# Substitutions in an antibody Fv against a Viridibacillus DUF1659 protein

The target is a small DUF1659 domain-containing protein from Viridibacillus. The site on it combines a helical face, a neighbouring loop and a few strand residues. The binder is an antibody Fv, made of a heavy variable domain (VH) and a light variable domain (VL).

Target sequence: MATFNFSNATLRLSFVVGTNDKGEPVEKKKTYNNIKKGVQVESLVTVSNVIAGLTGNTMSKVEFNELQEVLSN

Starting design: VH: EVQLVESGAEVKKPGSSVKVSCKASGGSFTELTLSWVRQAPGQGLEWMGRIINMIMNTRYAQKFQGRVTITADESTSTAYMELSSLRSEDTAVYYCAREELVFPLHFMLYWGQGTTVTVSS VL: QSALTQPASVSGSLGQSVTISCTGTSSDVGNLKYISWYQQHPGKAPNLMIYDTNRASGVSNRFSGSKSGNTASLTISGLQAEDEADYYCSSLLGNLTDVFGGGTKLTVL

This is the structural model for those sequences.
């Protein structure tokens, strides 16, 4: 009947790069906007860990956002 | 079994472009990480660039920035390297290589057979 | 000039051991976290020998890899004629680019 159709996906990595004057973590983000359909979550973890290992910064989180079109058939 | 098969040898004139193909089989093409490495006659290996296909991320060696473009075609399971504004010093064998990017490891396990590109007038 | 420095050549007699060094020459490669070693015979594609300090599948235990500080080493014991080849180290850099060392020609005497 109705289905979801892949539209696009985004991977966002957050890195702790310091602290502010209140002692709270300051983060910088890297975003990859063209994540292909059907990638395995383990592969996203692997690639994220390689990127993090090269920065010298602690990676605080990895976020995956997938946009799907709702189709009524 | 992972296999990489490159396109045939090419003879090019200075100032033109070449596009070398690398057909991949025996694995997930979507999750392919692929480097292009060249070797001029009598010289060492020279890394040109990489595509991490699943995130559509490319990186190029500074030397080739602006002249090299690496792409991938899901429908044919084929990656491409295009080098523009060719000069005689671009005469080399061009390899594609499948990389493993596995924290904390990185290595190029599977290699294509190499494509000879000759640039001469 | 490569960010990884290798000797241009090394030699050894049959049955002896040789060591090929690979030294990082900039802060980008000083970690050597992602080092690997390749053997290349004339006219052939390179062949992975060592990743980090582990032998690749099917590689003889005569080959070993080690790291100390900003220097990685490939050691070949019990030298055989077929070990005569070019050897390259490679490392992933902090900007997600790669580099190869200049290569070392091993001559078996």

Residues are numbered sequentially along each chain, without an antibody numbering scheme. On the target, the loop runs from N34 to Q40, next to a strand carrying Y32. The helical face extends from S43 to L54 and presents the hydrophobic side chains of V47, V50, I51 and L54. In the starting design, CDR-H1 and CDR-H2 meet the loop and the early part of the helix, CDR-H3 lies against its middle, and VL covers its far end.

Every structure, contact and binding outcome described here is a computational prediction, and none has been measured. Each round makes one substitution in the best design so far and compares the variant with that design.

Round 1. VH T30->V, in CDR-H1, is a large predicted loss for binding. The threonine packs against target K36, whereas the valine variant cannot be placed reliably on the target. Valine has nearly the same shape but carries a methyl in place of the hydroxyl, so polarity may matter here, although no hydrogen bond to the target is seen. Threonine stays.

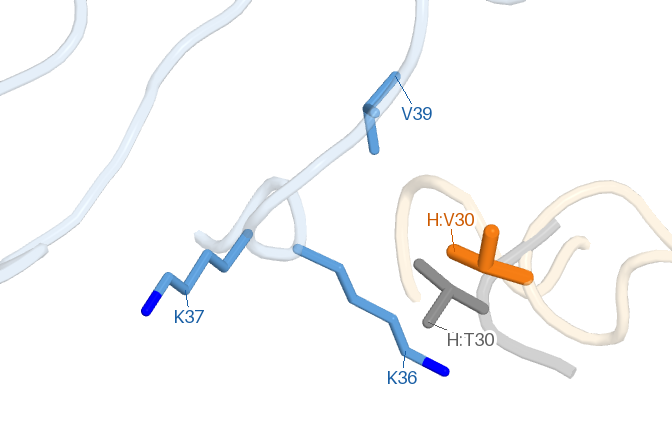
VH T30->V beside target K36, K37 and V39, with the old side chain in gray, the new one in orange and target residues in blue. In every panel, a dashed line is a polar contact in that particular model; some don't hold up in repeat predictions, and the text doesn't count them.

Round 2. Modelling VH M56->G against the target places it far below the best design so far. In CDR-H2, the methionine rests against target N34 and K36, and with glycine the complex has no dependable arrangement. Glycine both removes the side chain and frees the backbone, and either effect could unsettle this loop. The substitution is dropped.

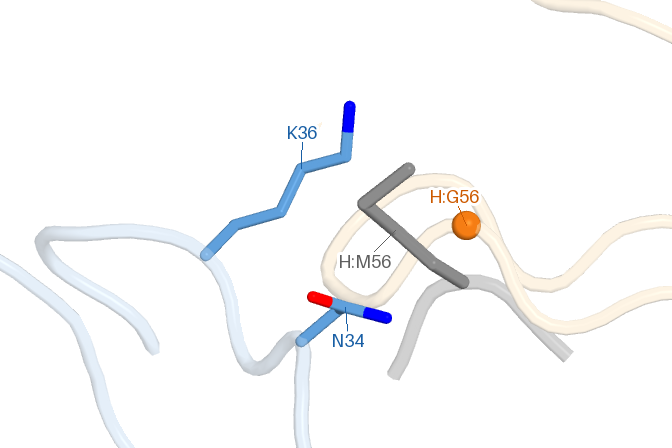
VH M56->G near target N34 and K36, with the variant laid onto the earlier design's pose.

Round 3. Judged against the best design so far, the VL Y34->I variant's predicted hold on the target is much looser. This CDR-L1 tyrosine lies against target L54, and the isoleucine variant yields no trustworthy binding geometry. A shorter, branched side chain probably cannot offer the end of the helix the broad surface that the ring does. Tyrosine is retained.

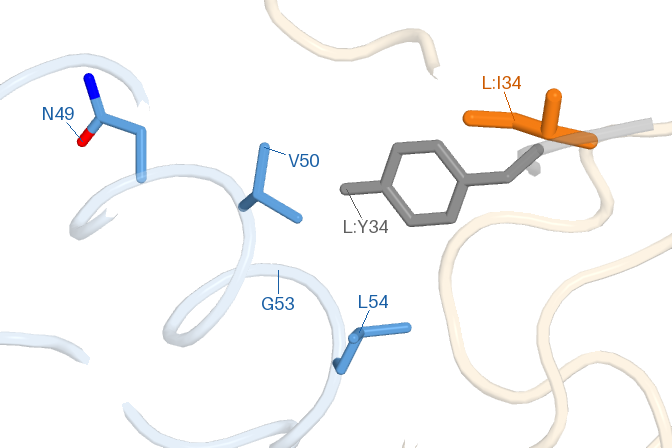
VL Y34->I, superimposed on the earlier design's pose, with target N49, V50, G53 and L54.

Round 4. For VH N57->L, computed binding to the target is lower. The CDR-H2 asparagine only grazes target Y32, and the leucine variant's placement is too uncertain to assign contacts. So slight a contact does not explain the loss, though this position may prefer a polar side chain. The starting design remains the best so far.

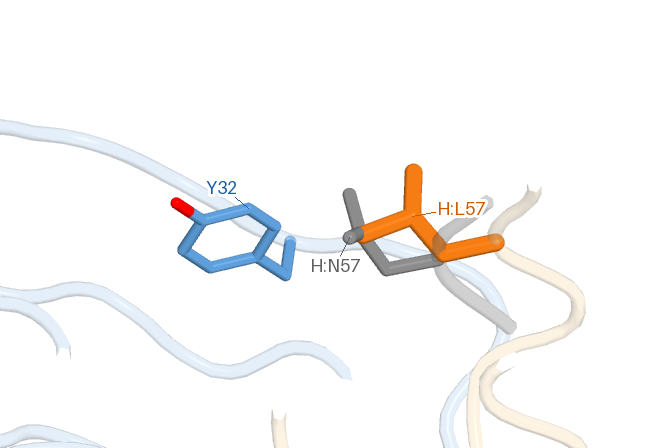
VH N57->L next to target Y32.

Round 5. VH E31->D is a predicted loss for binding. From CDR-H1, the glutamate hydrogen-bonds to target S43 and the backbone of target Q40, and also packs against them. The aspartate variant does not settle into a clear pose. It keeps the charge but is one methylene shorter, which suggests that it lacks the reach for these bonds. Glutamate stays.

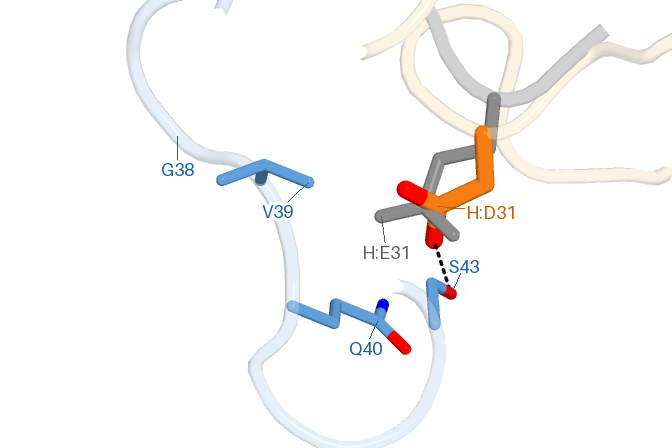
VH E31->D facing target G38, V39, Q40 and S43.

Round 6. The prediction for VH M56->S places it above the best design so far. Where methionine leaned on target N34 and K36, serine keeps the packing with N34 and adds a hydrogen bond to its backbone. The position's contact with K36 goes, as does a salt bridge from framework residue VH E74 to that lysine. The new bond appears to outweigh these losses. It would also explain why serine and glycine fare so differently, since both are small but only serine has a hydroxyl. VH S56 is carried forward.

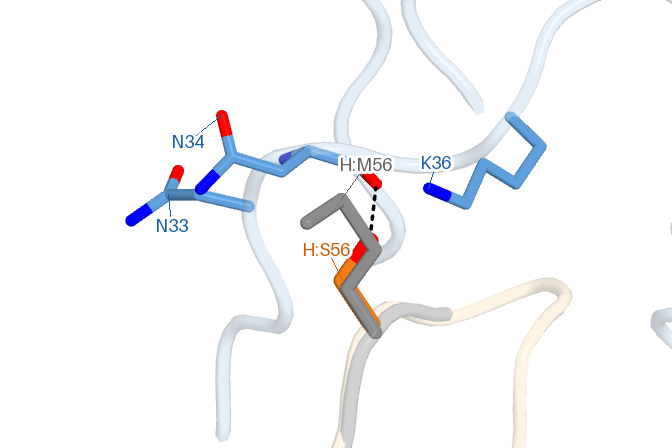
VH M56->S alongside target N33, N34 and K36.

Round 7. Compared with the best design so far, the VH H106->M variant has a firmer modelled hold on the target. The CDR-H3 histidine makes no consistent target contact, and methionine just brushes target V50. Elsewhere, VH E31 gains packing with target V39 and the salt bridge from VH E74 to target K36 returns. Less favorably, VH F103 loses its contact with target V50, and VH R59 comes near target K30, another positive charge. A flexible nonpolar side chain plausibly suits the hydrophobic helix face, but no single contact accounts for the gain. VH M106 is kept along with VH S56.

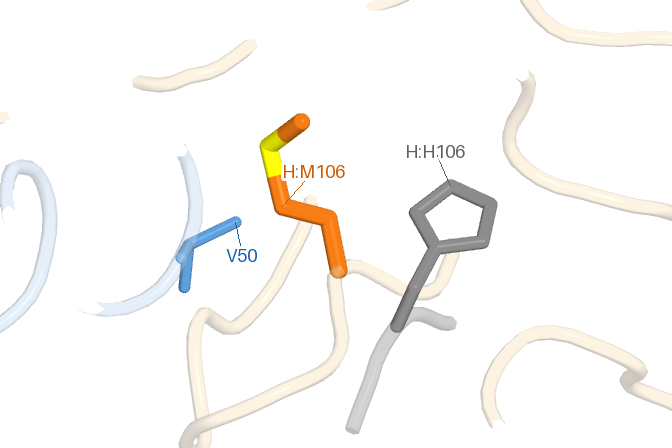
VH H106->M near target V50.

Round 8. For VH I55->F, predicted binding is far lower. The CDR-H2 isoleucine nestles among target Y32, I35 and V47, where strand, loop and helix meet. With phenylalanine, no convincing placement emerges. Both residues are hydrophobic, so the likely trouble is the size and flat shape of the ring. Isoleucine is retained.

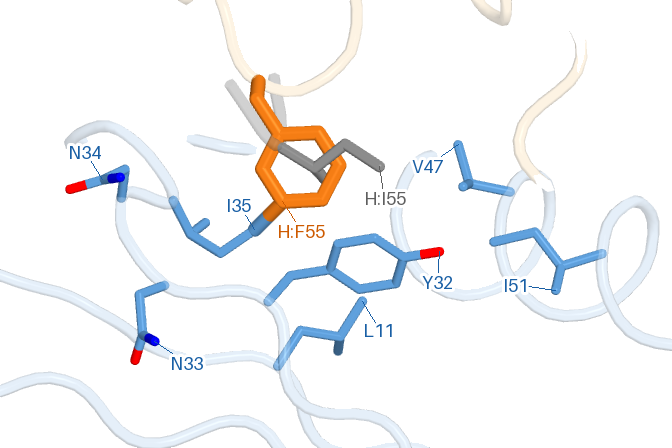
VH I55->F amid target residues including L11, Y32, I35, V47 and I51.

Round 9. VH F103->G, in CDR-H3, is a computed gain for binding. Phenylalanine packs against target N49, while glycine only skims target T46, N49 and V50. However, nearby VH L101 now packs against target T46 and V50. Removing the rigid ring may let the loop seat this leucine better on the helix, so that the substitution helps through a neighbour. VH G103 joins the substitutions carried forward.

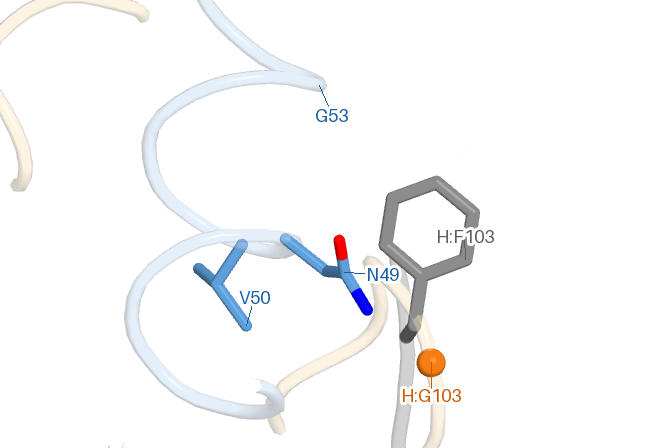
VH F103->G opposite target N49, V50 and G53.

Round 10. Modelling VH I55->F again, now with VH G103 present, places it far below the best design so far. This time the contacts can be read. The ring meets target Y32, I35 and V47, as isoleucine does, and also reaches target L11, while VH N53 and VH E74 gain packing with target K36. These added contacts do not explain the loss. The larger ring may strain the fit, and touching more of the target need not mean fitting it better. Isoleucine again stays.

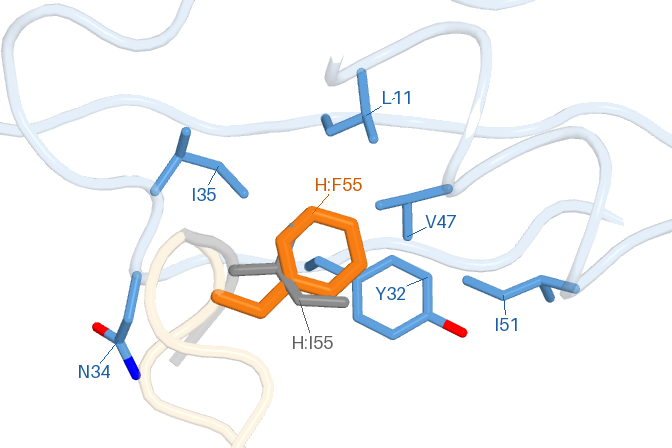
VH I55->F with target L11, Y32, N34, I35, V47 and I51.

Round 11. Judged against the best design so far, the VH N57->D variant's expected hold is neither firmer nor looser. Aspartate, like asparagine, makes only glancing contact with target Y32. Taken with the leucine result, this suggests that the position favors polarity and tolerates a negative charge. Asparagine is kept.

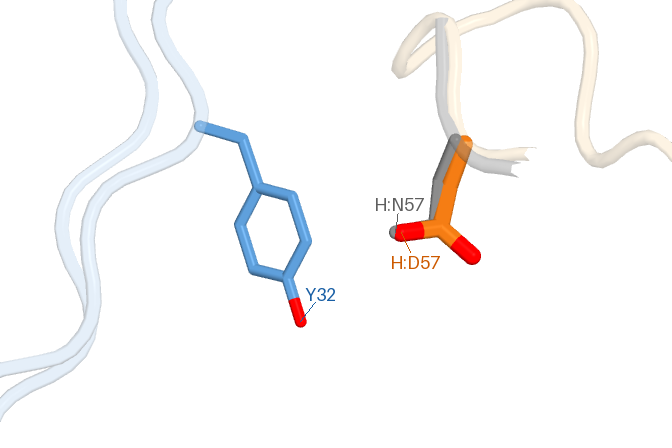
VH N57->D next to target Y32.

Round 12. For VL G94->Y, in CDR-L3, predicted binding is steady. Glycine and tyrosine alike sit at the fringe of target L54. The ring seems to find room without forming any useful new contact, and the design keeps glycine.

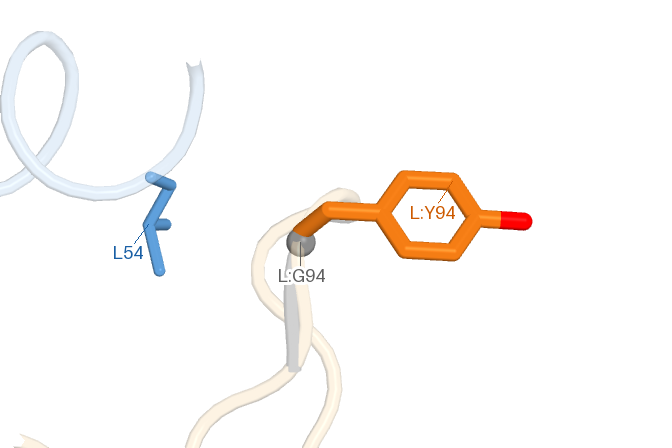
VL G94->Y near target L54.

Round 13. VH M54->Y is predicted to be binding-neutral. Either residue at this CDR-H2 position packs against target V39, S43 and V47, and its backbone hydrogen-bonds to the backbone of target K36. With tyrosine, VH I52 also meets target V47, to no clear benefit. The tolerance probably arises because the hydrogen bond uses no side-chain atoms and both residues cover the same patch. Methionine stays.

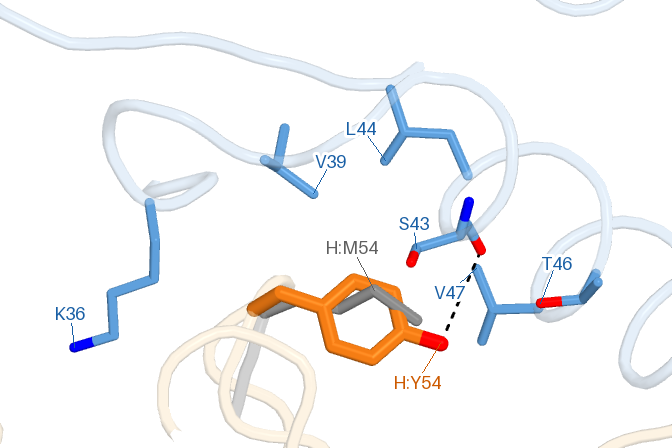
VH M54->Y beside target K36, V39, S43, L44, T46 and V47.

Round 14. The prediction for VH G103->R places it level with the best design so far. Arginine replaces glycine's faint contacts with packing against target V45, T46 and N49, and VL Y34 gains a hydrogen bond to the backbone of target V50. The cost of ordering a long, charged side chain may offset these additions. Because a large but flexible residue does about as well as glycine, phenylalanine's drawback is unlikely to be size alone. Glycine is retained.

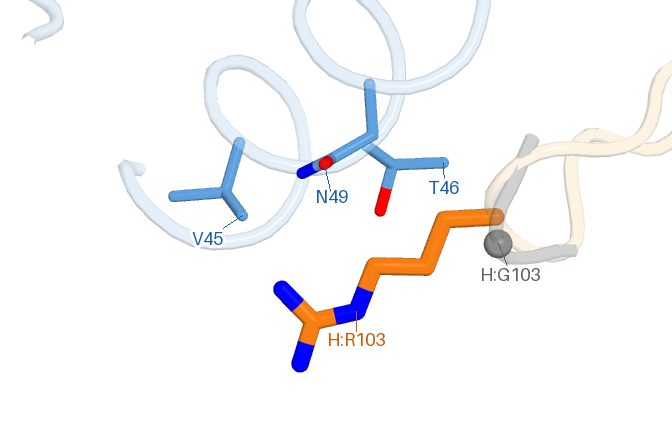
VH G103->R opposite target V45, T46 and N49.

Round 15. Set against the best design so far, the VH E31->Q variant has about the same modelled hold on the target. Glutamine reproduces glutamate's packing and its hydrogen bonds to target S43 and the backbone of target Q40, and VH I52 gains contact with target V47. Given the loss with aspartate, length and hydrogen bonding appear to matter more here than charge. The substitution is not carried forward.

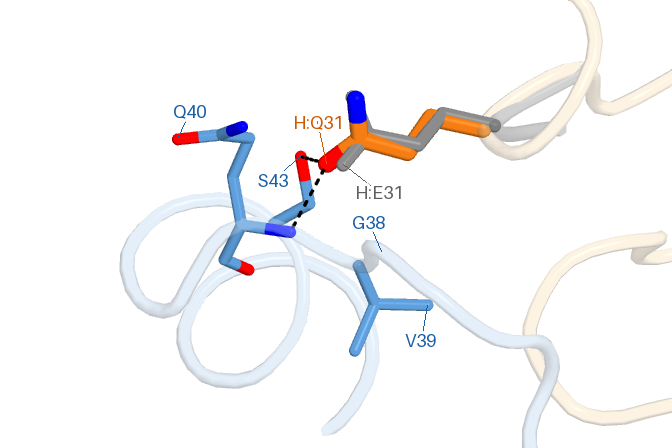
VH E31->Q facing target G38, V39, Q40 and S43.

The best design overall is the one from round 9, which combines VH M56->S, VH H106->M and VH F103->G. It is predicted to bind far better than the starting design, and its interface is modelled with confidence.

Final design: VH: EVQLVESGAEVKKPGSSVKVSCKASGGSFTELTLSWVRQAPGQGLEWMGRIINMISNTRYAQKFQGRVTITADESTSTAYMELSSLRSEDTAVYYCAREELVGPLMFMLYWGQGTTVTVSS VL: QSALTQPASVSGSLGQSVTISCTGTSSDVGNLKYISWYQQHPGKAPNLMIYDTNRASGVSNRFSGSKSGNTASLTISGLQAEDEADYYCSSLLGNLTDVFGGGTKLTVL

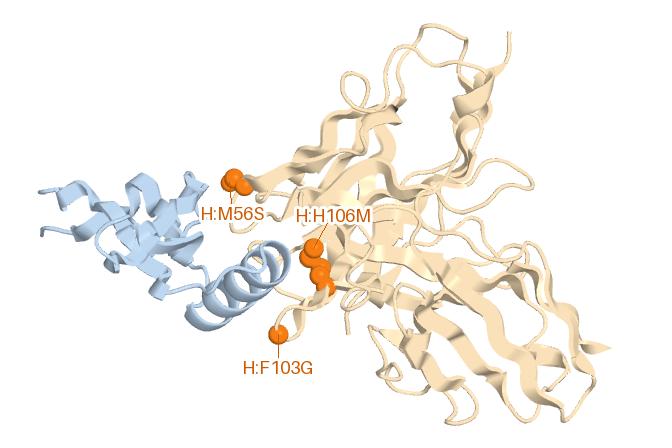
The whole final complex, with the target in pale blue, the binder in pale orange and the side chains that differ from the start as orange spheres.

Along the target's loop, the predictions favor hydrogen bonds to the backbone. These come from serine at VH 56 to target N34, from glutamate or glutamine at VH 31 to target Q40, and from the main chain of VH 54 to target K36. Methionine or tyrosine serves at VH 54, and VH T30 adds packing against target K36.

Against the target's hydrophobic surface, they favor side chains of matching shape. VH I55 fits among target Y32, I35 and V47, while VH L101 and VH M106 pack around target V50, with glycine or arginine preferred to phenylalanine at nearby VH 103. At the end of the helix, VL Y34, L92 and L96 gather around target L54, and the tyrosine also hydrogen-bonds to the backbone of target G53.

The choices the predictions argue against most strongly are phenylalanine at VH 55, glycine at VH 56, valine at VH 30 and isoleucine at VL 34. They also disfavor shortening VH 31 to aspartate and exchanging the polar side chain at VH 57 for leucine.